Researcher: The binder covers a patch of strands, a neighbouring helix and the loop joining them on ClpS, the ATP-dependent Clp protease adapter protein from Actinomycetes.

The target sequence is MVVASAPAKPGSVGQQESASRDATASPWVTIVWDDPVNLMTYVTYVFQKLFGYSEPHATKLMLQVHNEGRAVVSAGSREAMEVDVSKLHAAGLWATMQQDR

The starting minibinder, 78 residues long, is QSFYEHFLRFYPGDYSEEERRAIRMFSEFVEMLKKGDASPEEVLAFYEEVKRELGKYPGDWAKTLRINLDLLYRRALQ

Computed backbone of the complex, before any changes:
Amino acid sequence: MVVASAPAKPGSVGQQESASRDATASPWVTIVWDDPVNLMTYVTYVFQKLFGYSEPHATKLMLQVHNEGRAVVSAGSREAMEVDVSKLHAAGLWATMQQDR
Amino acid sequence: QSFYEHFLRFYPGDYSEEERRAIRMFSEFVEMLKKGDASPEEVLAFYEEVKRELGKYPGDWAKTLRINLDLLYRRALQ
Repeated sequence: MVVASAPAKPGSVGQQESASRDATASPWVTIVWDDPVNLMTYVTYVFQKLFGYSEPHATKLMLQVHNEGRAVVSAGSREAMEVDVSKLHAAGLWATMQQDR
Repeated sequence: QSFYEHFLRFYPGDYSEEERRAIRMFSEFVEMLKKGDASPEEVLAFYEEVKRELGKYPGDWAKTLRINLDLLYRRALQ
């Protein structure tokens, strides 16, 4: 049995190093850009499959991509957005990430 | 509209002419990949050129572009 030796509150780590103390820090976002090679129904399908979005929500995002040229499709940590961009790339979609401003 | 125009719109800053040139180079790399007819050697050469140019700048805008450059290049290898 491994002893839970540390005090109950070793909590200096994540809270101090996190963006919680930086009021100007913003999450990262993943952006999907319009790409004429991808059918609108395919893009909607990808958003549902990768992010678990409802069909109405995925359709709204797809229409933003189609009509406005891009849409923010997810937000979170840098590491989580790198995963999301990689999944979108594997699905054949044009995607980038940036810190939300 | 091009990525260059989008980037300047959504990531505003007081960019020098040299910094704007670097952003344009990234945008051109994006267009090369979207067109899809460049050889792997051409893609690698331009990737390295853009990476070198972006590496000159310490700002968050350049860090953002370097992150995306690597992700896009990784996609191009697959």

How do the two fit together?

Modeller: Binder helix 4 lies against target strand residues T96 to Q98 and target helix residues R78, V85 and H89. Helix 1 meets target W33 and R70, while helix 2 meets target W94. All structures here, and all verdicts on binding, are computed rather than measured.

Researcher: The first round is I67W. Binder I67, in helix 4, rests against target W28, R78 and M97. Should the variant be considered a downgrade from the starting design?

Modeller: Yes, a large predicted downgrade. The binder can no longer be placed reliably on the target. Tryptophan is probably too bulky for the space that isoleucine fills.

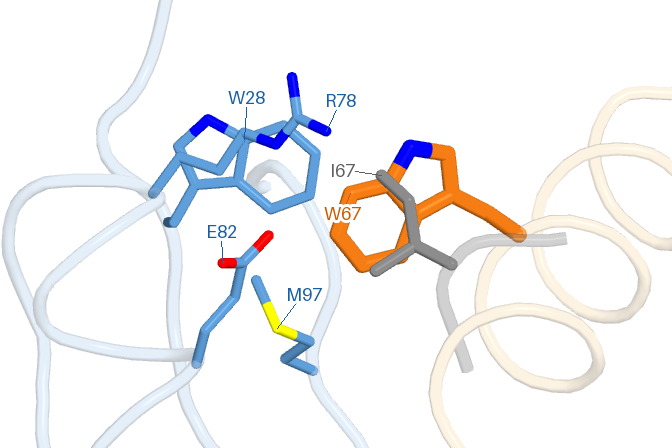
Binder edit I67W, with the old side chain gray, the new one orange, and target W28, R78, E82 and M97 blue. Here and below, any dashes link polar atoms that lie close in one sampled model; the text goes by what most predictions agree on, which may be fewer bonds.

Researcher: Binder N68, in helix 4, touches target T96 and M97 and hydrogen-bonds to the M97 backbone. Assume N68I is introduced. Is binding predicted to drop?

Modeller: Yes, it is predicted to drop sharply, and no dependable bound arrangement emerges. An isoleucine side chain cannot hydrogen-bond, so it may leave the target backbone covered but without a partner.

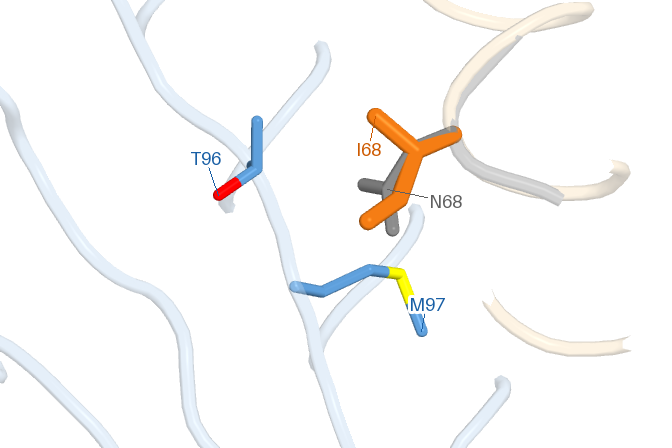
N68I laid onto the earlier design's pose, beside target T96 and M97.

Researcher: Binder F10, in helix 1, leans on target R70. Could F10W give a tighter hold?

Modeller: No, the predicted hold stays similar, and F10 remains. Tryptophan also lies against target R70, so the larger ring seems to do the same job.

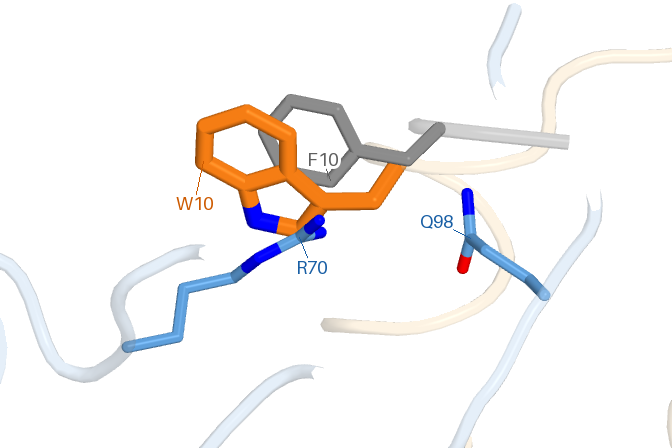
F10W with target R70 and Q98.

Researcher: I67Y returns to the isoleucine among target W28, R78 and M97. How should it rank against the running best?

Modeller: Far below it in predicted binding, with no trustworthy placement. Tyrosine and tryptophan both fare badly, which suggests that this site has little room for a large aromatic ring.

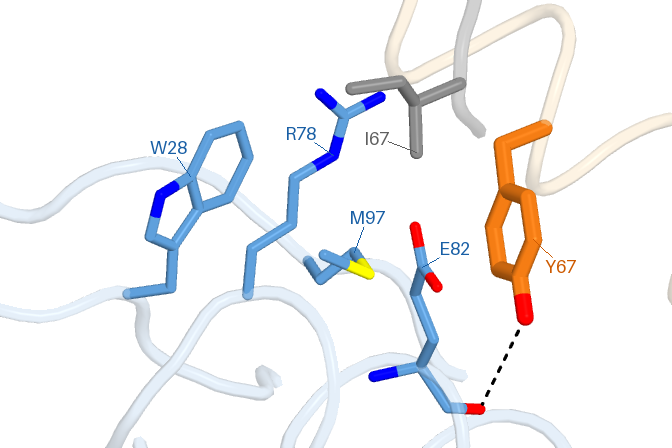
I67Y among target W28, R78, E82 and M97.

Researcher: Q1E changes the binder's first residue, which has no lasting contact with the target. Is this a downgrade?

Modeller: No, a predicted upgrade, and Q1E joins the running best. E1 has no lasting contact either, but binder R75 gains a hydrogen bond to the target L93 backbone, and binder R9 comes near the like-charged target R70. The added negative charge might offset those positive charges, though direct contacts do not explain the gain.

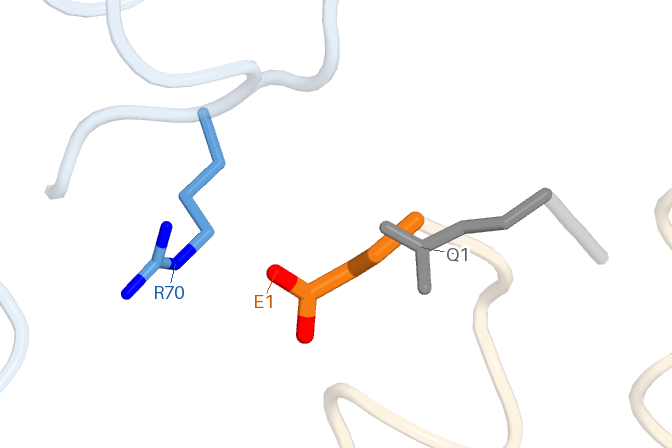
Q1E shown with target R70.

Researcher: Suppose N68Q replaces the asparagine that bonds to the target M97 backbone. Is binding expected to fall?

Modeller: Yes, it is expected to fall steeply, and the binder's position becomes uncertain. Glutamine keeps the amide but adds a carbon, so reach probably matters as well as chemistry.

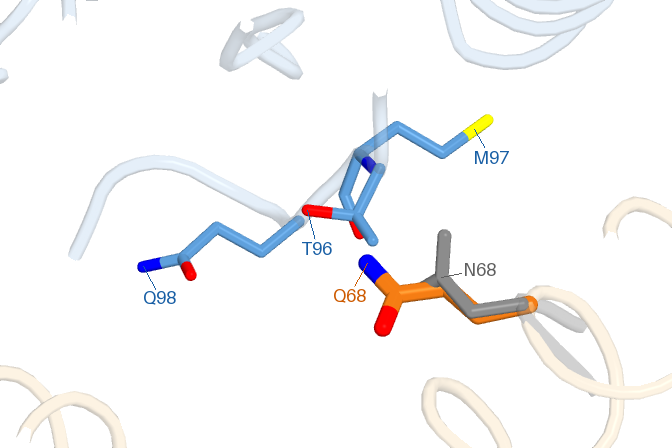
N68Q overlaid on the earlier design's pose, with target T96, M97 and Q98.

Researcher: Binder H6, in helix 1, sits against target W33. Could H6M tighten the hold?

Modeller: No, the modelled hold is much looser. Methionine still touches target W33, but the binder shifts. Its R75 loses target W94 and the bond to the target L93 backbone, and its R9 moves away from target R70. A flexible chain may position the binder less well than a ring.

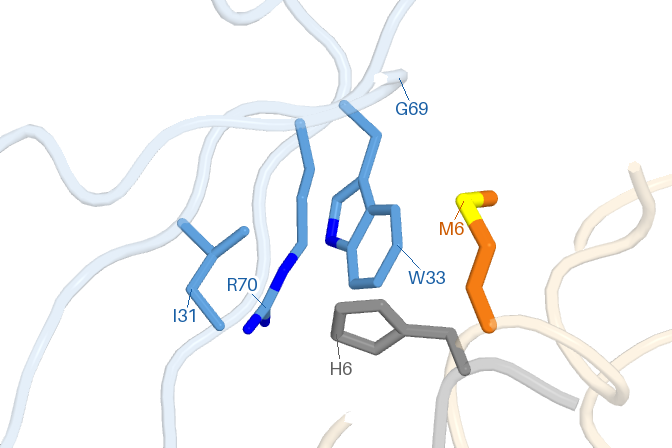
H6M with target I31, W33, G69 and R70.

Researcher: In the running best, binder L33 in helix 2 contacts target W94. Where does L33V rank?

Modeller: Below the running best in predicted binding. Valine makes no consistent target contact, and binder R75 also loses its contact with target W94. The shorter side chain probably cannot reach the ring.

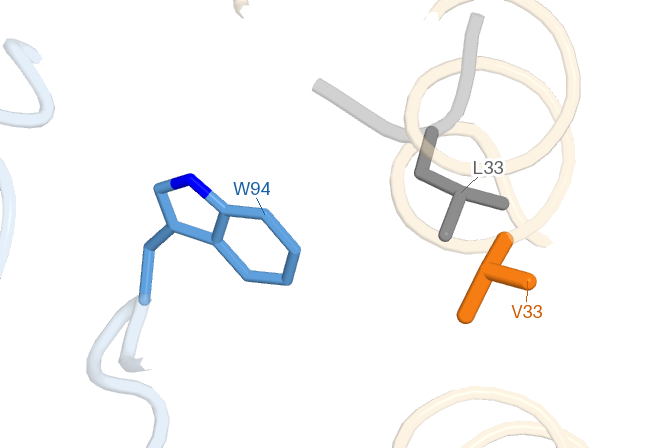
L33V beside target W94.

Researcher: The next round is F10E. Binder F10 now touches target A4, S5 and R70. Should this count as a downgrade?

Modeller: No, it is a predicted upgrade, so the running best becomes Q1E/F10E. Glutamate forms a salt bridge with target R70. Since a larger ring makes little difference here, the arginine seems better served by an opposite charge than by aromatic packing.

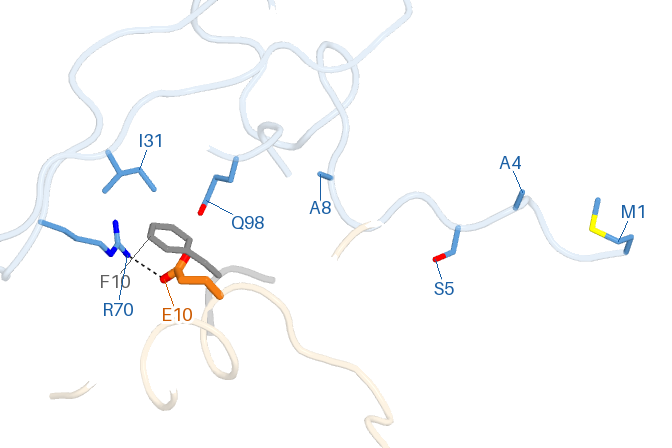
F10E with target residues including A4, S5, I31, R70 and Q98.

Researcher: Binder R75, in helix 4, lies against target H89 and W94 and hydrogen-bonds to the backbone of target G92 and L93. With R75S, is binding predicted to drop?

Modeller: Yes, a large drop is predicted. Serine keeps only target H89, and the binder shifts: its F3 and V30 replace its L33 and K34 against target W94, and its L71 reaches target E82. Serine is probably too short to bond to the loop, and the new contacts do not appear to compensate.

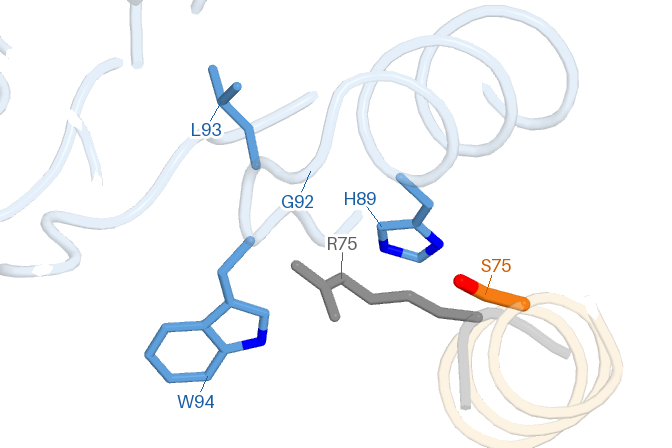
R75S with target H89, G92, L93 and W94.

Researcher: Could N68D, at the asparagine beside target T96 and M97, give a tighter hold?

Modeller: No, a far looser one is predicted, with no reliable bound structure. Aspartate has nearly the same shape but is charged and lacks the amide's hydrogen-bond donor. That suggests binder N68 donates its bond to the target backbone.

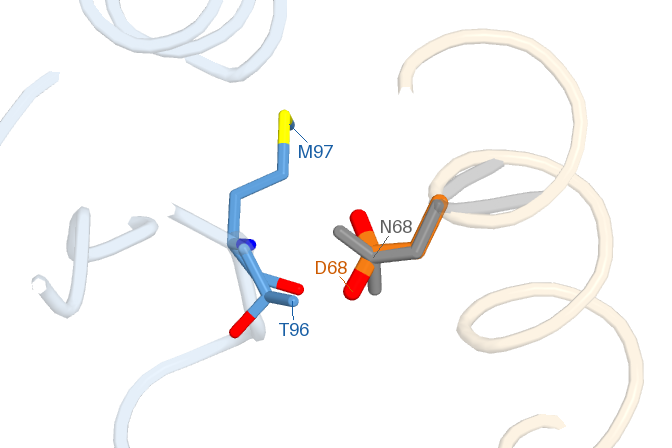
N68D laid onto the earlier design's pose, near target T96 and M97.

Researcher: L33V comes up again, now on Q1E/F10E, where the leucine still contacts target W94. How does it rank?

Modeller: Far below the running best in predicted binding. Valine again loses the contact. Binder V30 picks up target W94, but binder R75 loses both that ring and its bond to the target G92 backbone. Leucine's length may help keep this whole cluster together.

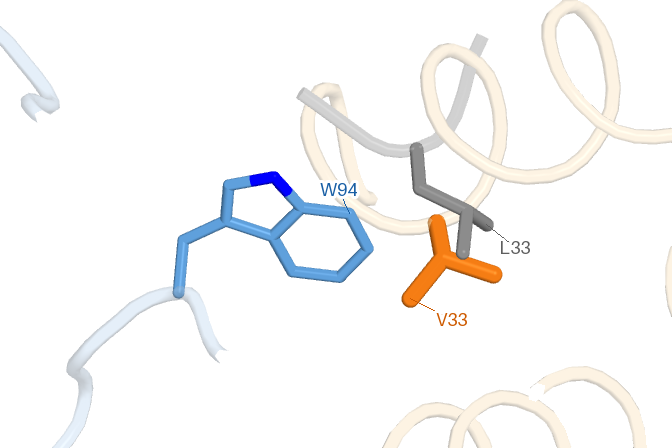
L33V shown with target W94.

Researcher: Binder Y11, in the loop after helix 1, rests on target Q98 and R101. Is Y11E a downgrade?

Modeller: No, it is predicted to be essentially a lateral move, and Y11 stays. Glutamate only grazes target Q99 and R101. The tyrosine's packing may contribute little, or attraction to the arginine may make up for its loss.

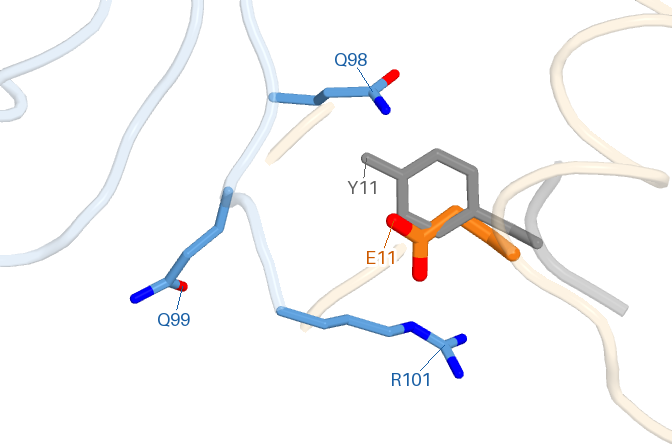
Y11E with target Q98, Q99 and R101.

Researcher: Binder K34, in helix 2, lies against target W94. Assume K34A is made. Is binding expected to weaken?

Modeller: Yes, it is expected to weaken greatly, and the binder has no convincing placement. Lysine's long chain can cover an aromatic face, and its charge can attract the ring. Alanine offers neither, which may account for the loss.

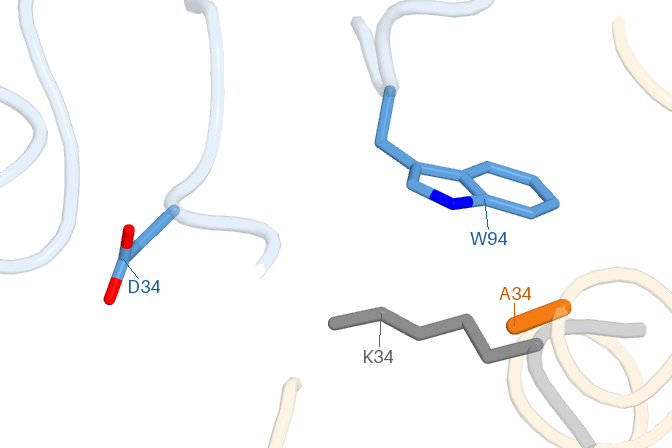
K34A with target D34 and W94.

Researcher: N68M puts methionine where asparagine bonds to the target M97 backbone. Could that strengthen the hold?

Modeller: No, the computed hold is much weaker, and the bound geometry is unresolved. A flexible, nonpolar side chain apparently cannot stand in for that hydrogen bond.

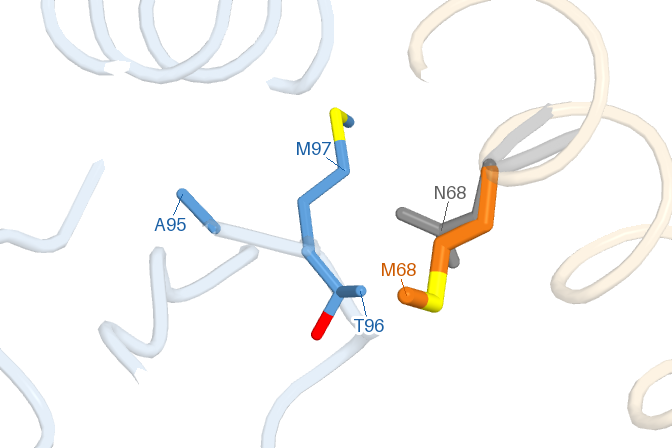
N68M overlaid on the earlier design's pose, with target A95, T96 and M97.

Researcher: Binder Q78, at the C-terminus, hydrogen-bonds to the backbone of target H89. How should Q78F be ranked?

Modeller: Far below the running best, by prediction. Phenylalanine finds no stable contact with the target. It probably gives up a useful polar bond while leaving a hydrophobic ring exposed.

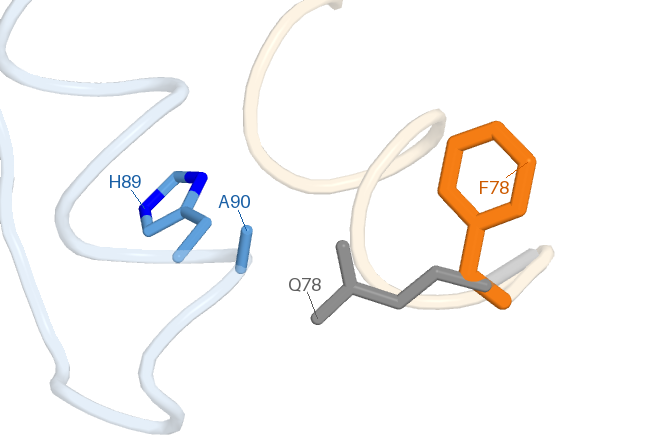
Q78F beside target H89 and A90.

Researcher: R75K changes the arginine that touches target H89 and W94 and bonds to the target backbone at G92 and L93. Is it a downgrade?

Modeller: Yes, a large predicted downgrade. Lysine retains only target H89, although binder D60 gains a salt bridge with target R101. Together with the serine result, this suggests that the loop needs arginine's flat, hydrogen-bonding guanidinium group, and that positive charge alone is not enough.

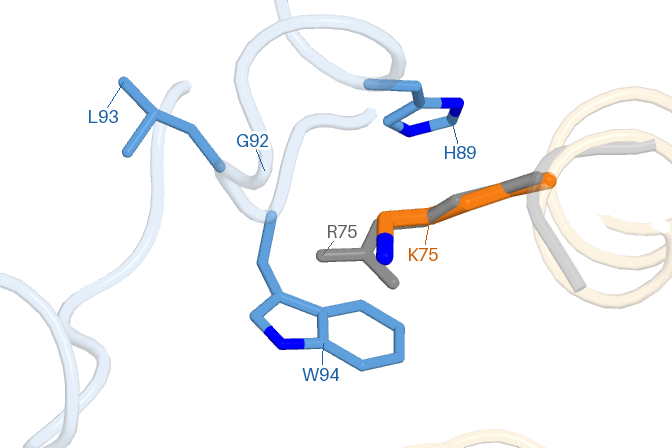
R75K with target H89, G92, L93 and W94.

Researcher: Binder H6 now touches target W33 and R70, with a hydrogen bond to the latter. If H6Y is introduced, is binding predicted to drop?

Modeller: No, it is predicted to rise, and H6Y enters the running best. Tyrosine stays against both residues and hydrogen-bonds to target Q98 instead. Unlike methionine, it preserves a flat ring, and its hydroxyl probably adds useful reach.

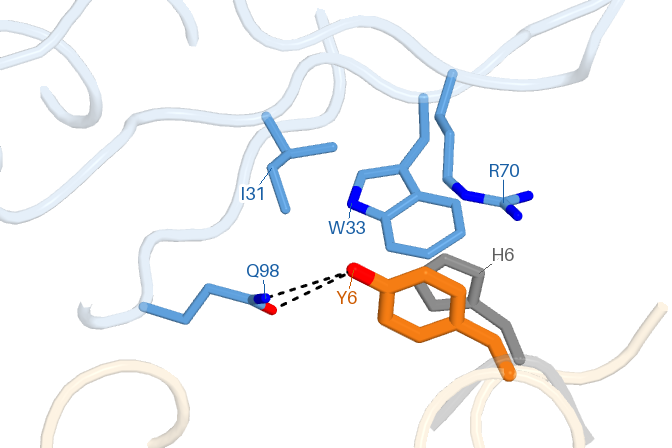
H6Y with target I31, W33, R70 and Q98.

Researcher: Binder N68 still contacts target T96 and bonds to the target M97 backbone. Could N68Y give a tighter hold?

Modeller: No, the predicted hold is far looser, without a credible docked arrangement. Tyrosine can donate a hydrogen bond, but its bulky ring probably carries the donor well past where asparagine puts it.

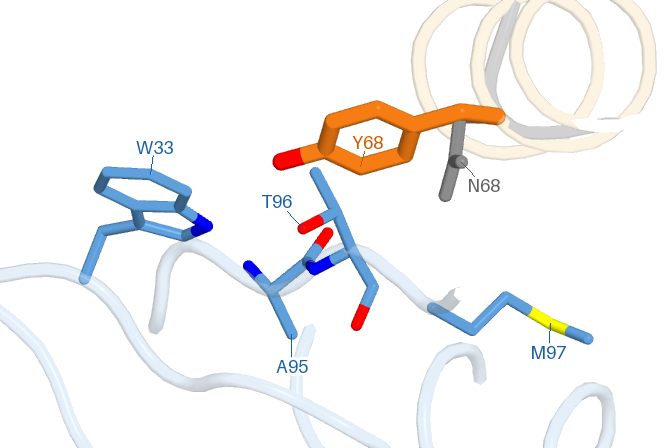
N68Y laid onto the earlier design's pose, with target W33, A95, T96 and M97.

Researcher: Which design is best overall?

Modeller: Q1E/F10E/H6Y, which is predicted to bind far better than the start and has a confidently modelled interface.

Its sequence is ESFYEYFLREYPGDYSEEERRAIRMFSEFVEMLKKGDASPEEVLAFYEEVKRELGKYPGDWAKTLRINLDLLYRRALQ

In this complex, binder E1 makes the salt bridge with target R70, while binder E10 shows no persistent contact. Which glutamate pairs with the arginine is therefore uncertain.

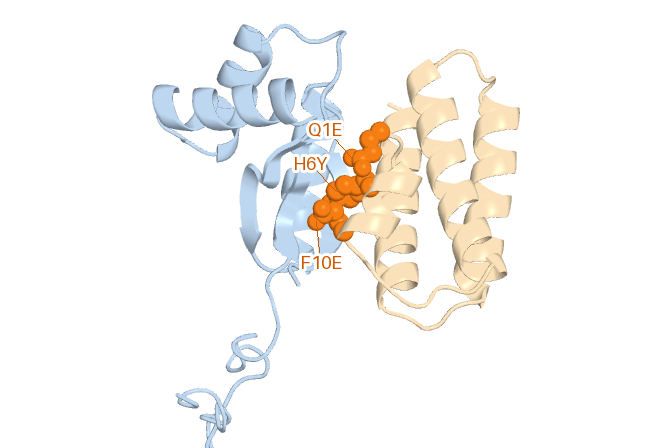
The whole final complex, with the target pale blue, the binder pale orange and the side chains that differ from the start as orange spheres.

Researcher: What does this target want from a binder?

Modeller: The predictions favor a closely fitted helix 4. That means a compact hydrophobic residue like isoleucine at binder position 67, asparagine at 68 for the target M97 backbone, and arginine at 75 for the target loop at G92 and L93. Just beyond the helix, they favor a hydrogen-bonding side chain like glutamine at 78. Binder T64, L71 and L72 also line the interface, though no edit tests them.

Around target W94, the predictions favor the reach of binder L33 and K34. Near target W33 and R70, they favor a ring with a polar tip at binder position 6 and negative charge at 1 and 10, while position 11 tolerates either tyrosine or glutamate. They argue against large aromatics at 67, methionine at 6, phenylalanine at 78 and shorter side chains at 33 or 34. Even conservative-looking edits such as N68Q, N68D and R75K are predicted to be costly, probably because bonds to the target backbone require a donor in just the right place.